# A nanobody against FliW, side chain by side chain

A phenylalanine lies on a strand of FliW, a flagellar assembly protein from Microbacterium, with aliphatic side chains and two arginines nearby. This was the site engaged by a nanobody of 113 residues. All structures were computed, and each gain, loss or tie in binding was judged by calculation rather than experiment.

Target sequence, possibly one domain of the protein: MTLPTASAPREERTESVSVRFVVPMPGLAPYTEFTLVSIGGAEGLYALRAVDADVRLFLVDAAVAAPGCRPSLPDVVRQDLGAADGEPLQTFVVANPAEDGVHVNLRAPVVMHARTGLATQVILDDQALPLRMRLEGTGGR

Starting nanobody: QVQLQESGGGLVQAGGSLRLSCAASGNTSGIDFWGWYRQAPGKEREFVAAILWDTFTRYADSVKGRFTISRDNAKNTVYLQMNSLKPEDTAVYYCASEPYEYWGQGTQVTVSS

In silico complex, binder last:
Amino acid sequence: MTLPTASAPREERTESVSVRFVVPMPGLAPYTEFTLVSIGGAEGLYALRAVDADVRLFLVDAAVAAPGCRPSLPDVVRQDLGAADGEPLQTFVVANPAEDGVHVNLRAPVVMHARTGLATQVILDDQALPLRMRLEGTGGR
Amino acid sequence: QVQLQESGGGLVQAGGSLRLSCAASGNTSGIDFWGWYRQAPGKEREFVAAILWDTFTRYADSVKGRFTISRDNAKNTVYLQMNSLKPEDTAVYYCASEPYEYWGQGTQVTVSS
């Protein structure tokens, strides 16, 4: 059997979805149109890349970043996203580098309507949620 | 534009080790994410390992404990140390940066039984 030719792979996204923010995330005006790219096999890690701009964030699925941490979302989140009760929402946290590894802010999740890709970043007022939580899976330094 | 070049592939017996390298050149400032992917004949490309900001690593379940990703920022190079190789690790291994934006040409790894 002949192996497939080792031609350069097509430059196409895999496991990506369109994301549209109802309003720009804080600090990222005017950008509202993004592509969310799953980093395949790296469970819970995504790149969020603006369409037509060099703006890019990394997101972690909130259930992966903080298992067992399920903060209540304000009712307005479903209203802003047009999501009926019971329609699935997916929640992410933004990953940022720090001297001791990678951190997330659990008080500012990005919430996306799983069916439509409409999203918003929500500031939660639960003071028990950390503003900086180190992600497990770093080199631990 | 960023150019990625893999090296270090080859033929190795099962149980052996290889170290792959991926050197980046061109406009490399601002690259935060590096990944290794592989594609066996007739299969889809699959994720192997990733490193984000030099400290956050992820591995496919099939390689955990056997493969280690690391980065040398001074050389703009990422490595994949592959130990305890198995025939099912046979594939063309690709380096990628800025998920799916930049890809290398690939390096063949063949593990004989």

Residues are numbered sequentially along each chain, not by an antibody scheme. Every substitution was made in the binder, and each step was compared with the running best, initially the starting design.

## CDR2 and the surface around target F58

The first step was R58->Y. The binder's arginine had rested on target A42 and hydrogen-bonded to the backbone of target E136. Carrying R58->Y, the binder formed a predicted interaction that matched the running best, which stayed in place. The pose shifted, and the tyrosine met target A42, L45 and T138, perhaps trading the hydrogen bond for packing of similar worth.

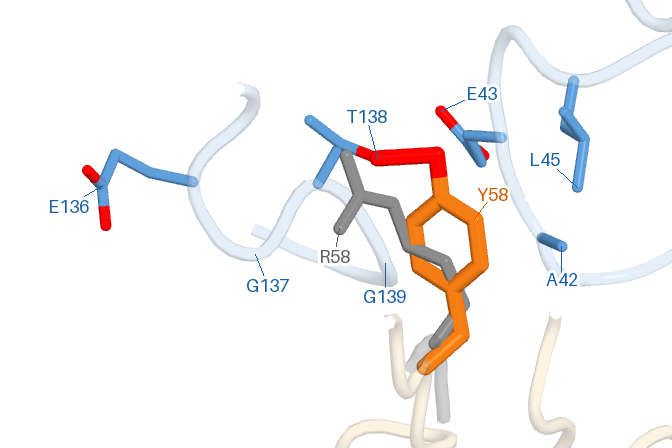
R58->Y near target A42, L45 and E136, with the old side chain gray, the new one orange and target residues blue. In every panel, a dashed line is a polar contact in that particular model; the text goes by what most predictions agree on, which may be fewer bonds.

Next, L52->D replaced a leucine lying against target F58. The predicted advantage went to the running best, by a wide margin. The variant could not be placed reliably, but a carboxylate would probably pay dearly for shedding water beside an aromatic ring.

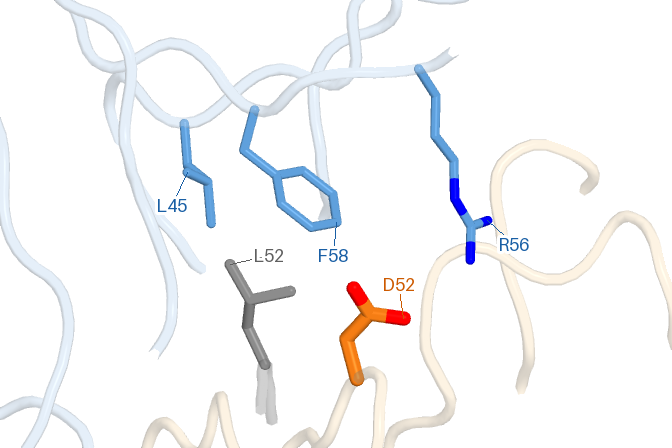
L52->D with target L45, R56 and F58.

W53->F changed a tryptophan touching target F58, A95, N96, P97 and V102. On this prediction it made binding stronger, and the variant became the running best. Phenylalanine kept all those partners except N96, while binder D32 reached target F58 and binder L52 reached target L45. The smaller ring may have let the loops settle closer.

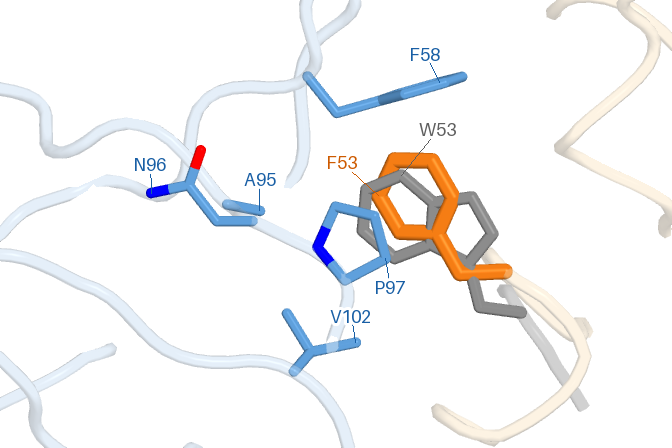
W53->F among target F58, A95, P97 and V102.

L52->Q altered the leucine that now touched both target L45 and F58. The variant's predicted affinity decreased sharply, and no dependable pose emerged. Glutamine is uncharged, so polarity alone may be unwelcome between these hydrophobic residues.

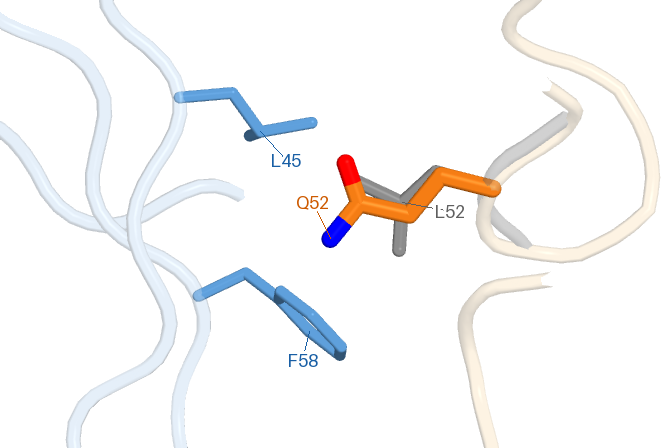
L52->Q, laid onto the earlier design's pose, with target L45 and F58.

R58->Y then returned, this time alongside binder F53, where the arginine's only contact was its hydrogen bond to target E136. According to the prediction, the binder became better at holding the target, and the substitution was kept. The tyrosine covered target A42 and L45, although binder T57 lost its hydrogen bonds to target G137. Given the earlier tie, the ring's value apparently depended on how the rest of CDR2 sat.

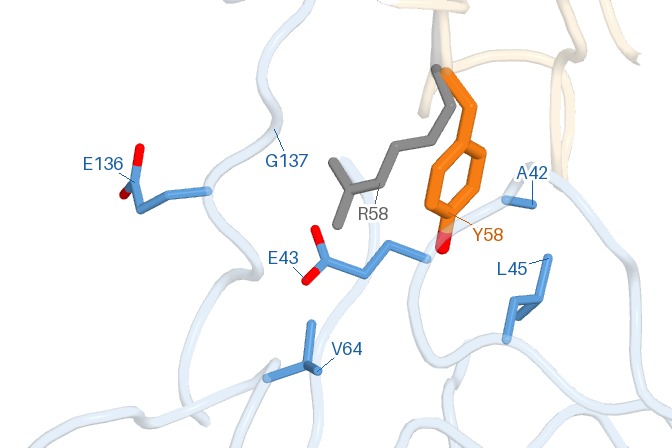
R58->Y near target A42, L45, E136 and G137.

## The CDR3 tip and its CDR2 neighbours

Y100->I replaced a CDR3 tyrosine that touched target E12, T14, V37 and I39 and hydrogen-bonded to the backbone of target G40. Afterwards the binder was expected to bind as before, and the running best stood. Isoleucine retained only target T14, while binder P99 picked up target A47. The tyrosine's many contacts may have overstated its importance.

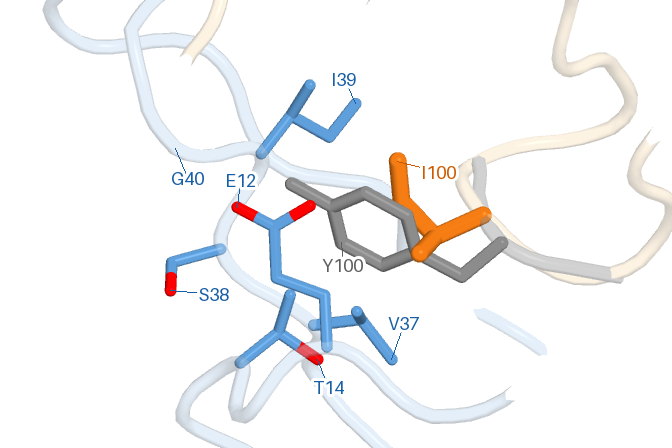
Y100->I near target T14, V37, I39 and G40.

Y58->E removed the ring from target A42 and L45. Carrying it, the binder formed a weaker predicted interaction than the running best. Glutamate hydrogen-bonded to the backbone of target E43, but the packing vanished, as did hydrogen bonds from binder P99 and Y100. An acid probably made a poor cover for a nonpolar patch with a target glutamate beside it.

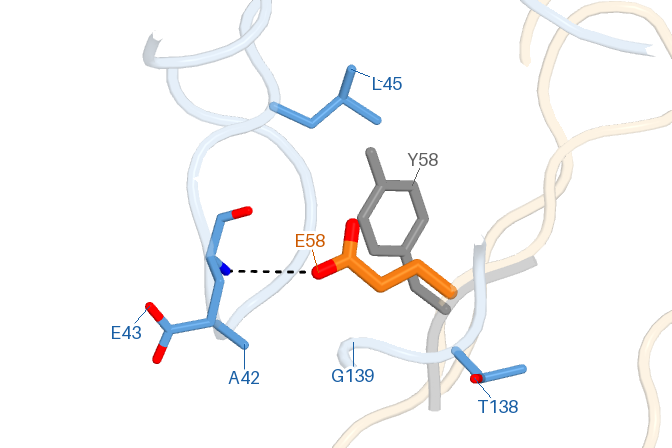
Y58->E with target A42, E43 and L45.

L52->A + Y58->H changed both the leucine on target L45 and F58 and the tyrosine on target A42 and L45. Here the computed comparison heavily favored the running best. No trustworthy pose was found. Both substitutions reduced hydrophobic bulk, but their effects could not be separated.

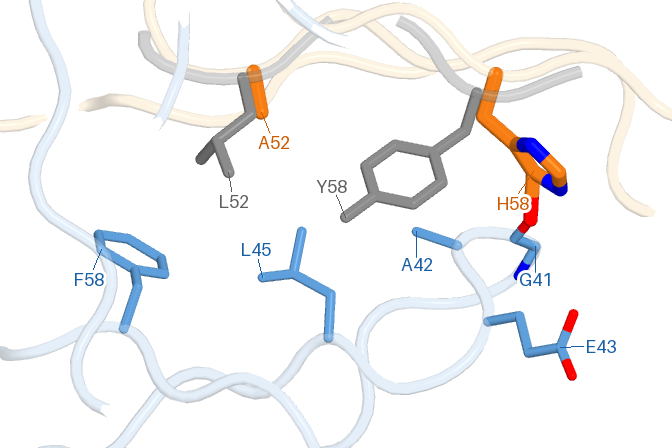
L52->A + Y58->H with target A42, L45 and F58.

P99->Y + Y100->D rebuilt the CDR3 tip. The proline had touched target I39 and F58, with a backbone hydrogen bond to target R49, and the tyrosine had spanned target E12, T14, V37, I39 and G40. On this prediction binding was no different, so the pair was set aside. Binder Y99 touched target I39 and binder D100 formed a salt bridge with target R49, which may have offset the lost contacts.

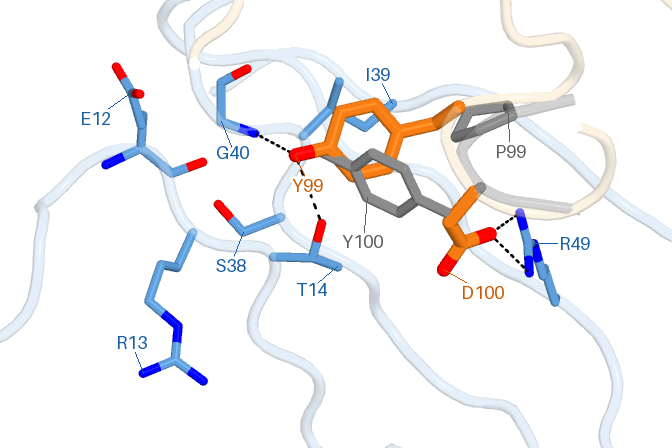
P99->Y + Y100->D near target I39, G40 and R49, with the old binder laid onto the new pose.

L52->Y put an aromatic side chain in place of the leucine on target L45 and F58. Predicted affinity fell steeply, and the model found no convincing placement. The ring was plausibly too bulky, suggesting that this position demanded fit as well as nonpolar character.

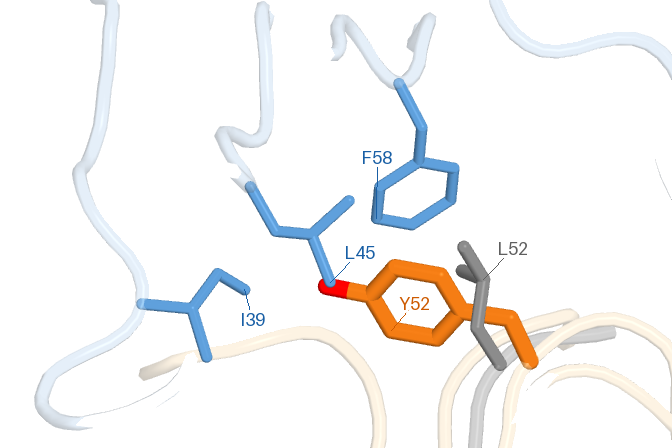
L52->Y with target I39, L45 and F58.

## CDR2 beside the target's C-terminal loop

F56->Y added a hydroxyl to a binder ring lying on target V102, L135, E136 and G137. According to the prediction, the binder held the target no better or worse, and the phenylalanine stayed. Tyrosine packed against target V102, L135 and G139 and hydrogen-bonded to the backbone of target E136. That bond may merely have replaced one with water.

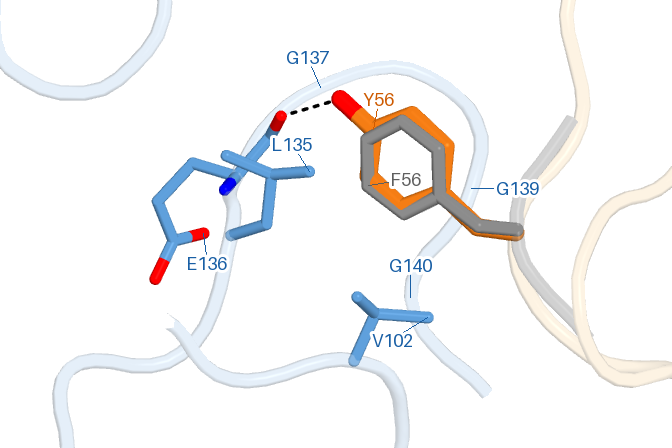
F56->Y with target V102, L135, E136 and G139.

Y58->L exchanged the ring on target A42 and L45 for an aliphatic side chain. After this substitution the binder was predicted to bind more loosely. Leucine touched target E43 and L45 but missed A42, and binder E98 swapped its backbone hydrogen bond to target R49 for a salt bridge. Hydrophobicity without a broad ring seemed insufficient.

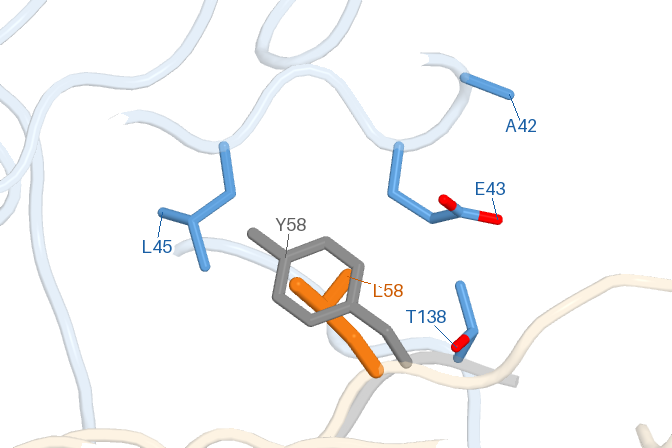
Y58->L with target A42, E43 and L45.

Y59->L replaced a tyrosine that touched only target G139. The variant's modelled interaction matched that of the running best, and it was not adopted. Leucine made no lasting target contact, and binder P99 lost its hold on target R49 and F58. The contacts do not explain why these losses cost nothing.

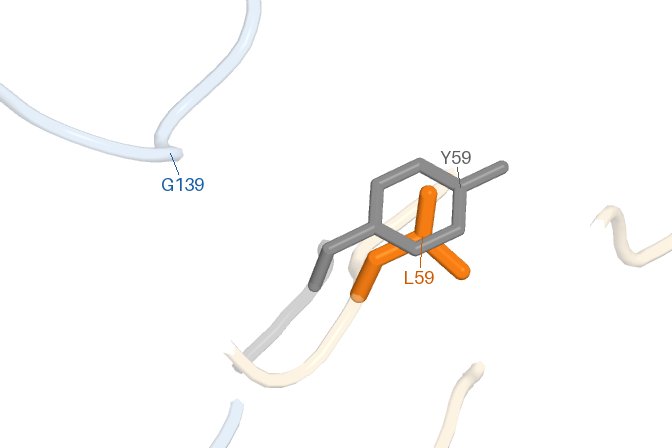
Y59->L beside target G139.

## Target R56 and the surrounding loops

L52->I + E98->R combined two changes. The leucine had sat on target L45 and F58, while the glutamate had made a salt bridge with target R56 and a backbone hydrogen bond to target R49. The predicted advantage lay overwhelmingly with the running best. Isoleucine kept both of the leucine's partners. The arginine paired with target D54 but crowded the like-charged target R56, which gained binder E101 as a partner while losing binder G30 and D32. Repulsion was a plausible cause, though neither substitution was tried alone.

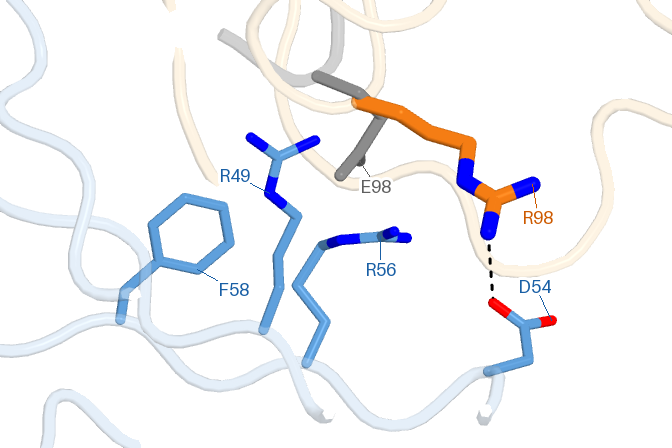
E98->R with target R49, D54 and R56.

G30->Q added a side chain to a CDR1 residue whose backbone hydrogen-bonded to target R56. On this prediction binding did not change, and the glycine was retained. The same bond persisted, presumably because it needed only the main chain.

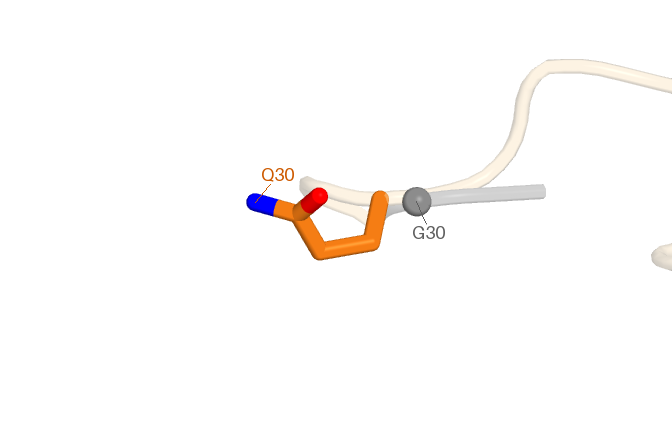
G30->Q, with no target residue close enough to be drawn.

## CDR2 between target A42 and G139

Y58->I placed a beta-branched side chain where the ring met target A42 and L45. The variant's computed affinity decreased. Isoleucine reached only target A42, and binder Y100 lost target E12. Like leucine, it seemed unable to span the patch.

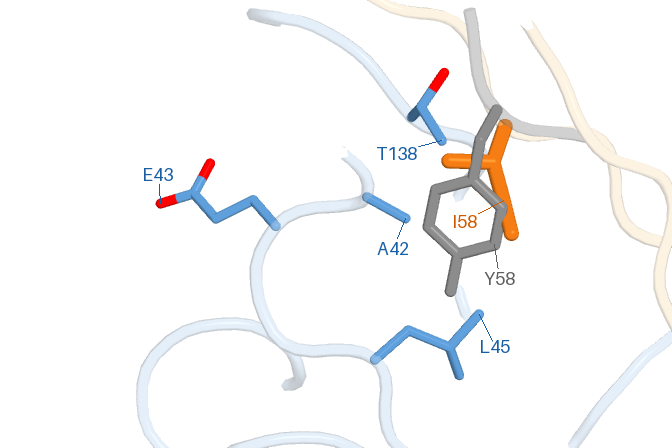
Y58->I with target A42, E43 and L45.

Y58->S swapped the same ring on target A42 and L45 for a small polar group. According to the prediction, the binder became worse at holding the target. Serine only grazed target A42, E43 and T138, and binder F33, F53 and Y100 each lost a contact. Emptying this space may have loosened the neighbouring packing too.

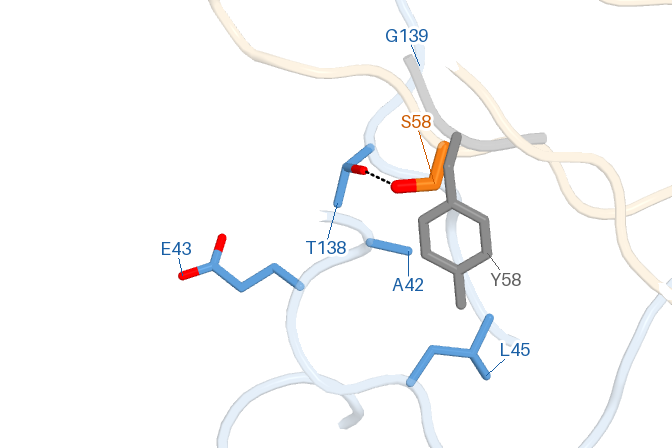
Y58->S with target A42, E43, L45 and T138.

F56->L + Y59->L replaced the phenylalanine on target V102, L135, E136 and G137 and the tyrosine on target G139. After these substitutions the binder was predicted to bind more tightly, and the variant became the running best. Binder L56 kept all the old partners, and binder L59 touched target G139 and made a backbone hydrogen bond to target T138. Binder T57 gained hydrogen bonds to both of those target residues. Smaller side chains may have let the two backbones approach. Y59->L alone had tied, so F56->L probably mattered, whether by itself or in combination.

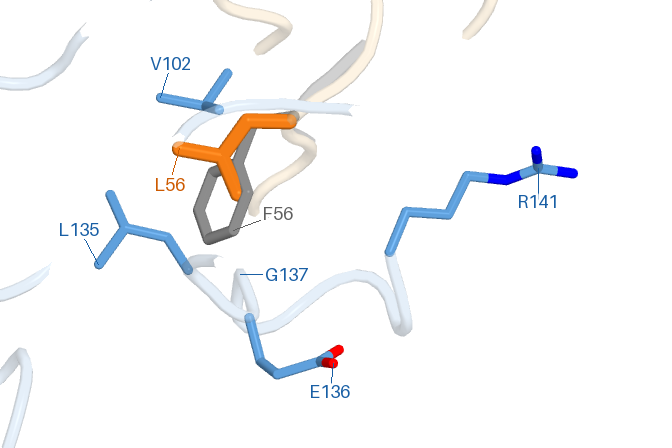
F56->L with target V102, L135, E136 and G137.

## What the FliW surface wants

The best design overall carried W53->F + F56->L + R58->Y + Y59->L. It had a confidently modelled interface and was predicted to bind far better than the start.

Final nanobody: QVQLQESGGGLVQAGGSLRLSCAASGNTSGIDFWGWYRQAPGKEREFVAAILFDTLTYLADSVKGRFTISRDNAKNTVYLQMNSLKPEDTAVYYCASEPYEYWGQGTQVTVSS

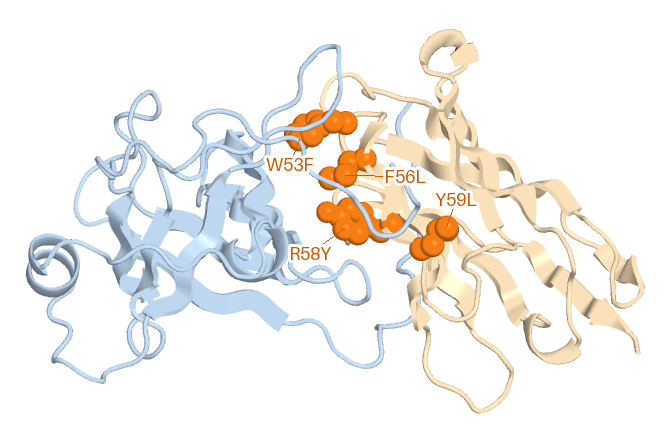
The final complex, with the target pale blue, the binder pale orange and side chains that differ from the start as orange spheres.

The predictions favored a closely fitted hydrophobic core over target L45 and F58. Leucine at binder position 52 appeared central, since acidic, polar and aromatic replacements all fared far worse. Phenylalanine was preferred to tryptophan at binder position 53. With that in place, binder position 58 favored tyrosine across target A42 and L45 over arginine, glutamate, leucine, isoleucine or serine.

Around this core, the predictions favored leucines together at binder positions 56 and 59, with CDR2 hydrogen-bonded to the target's C-terminal backbone. Binder D32 and E98 supplied acidic partners for target R56, and a positive charge there looked risky. Binder positions 30, 99 and 100 tolerated the changes tried without predicted gain. Above all, the models argued against polarity or extra bulk at binder position 52 and against giving up the tyrosine at 58.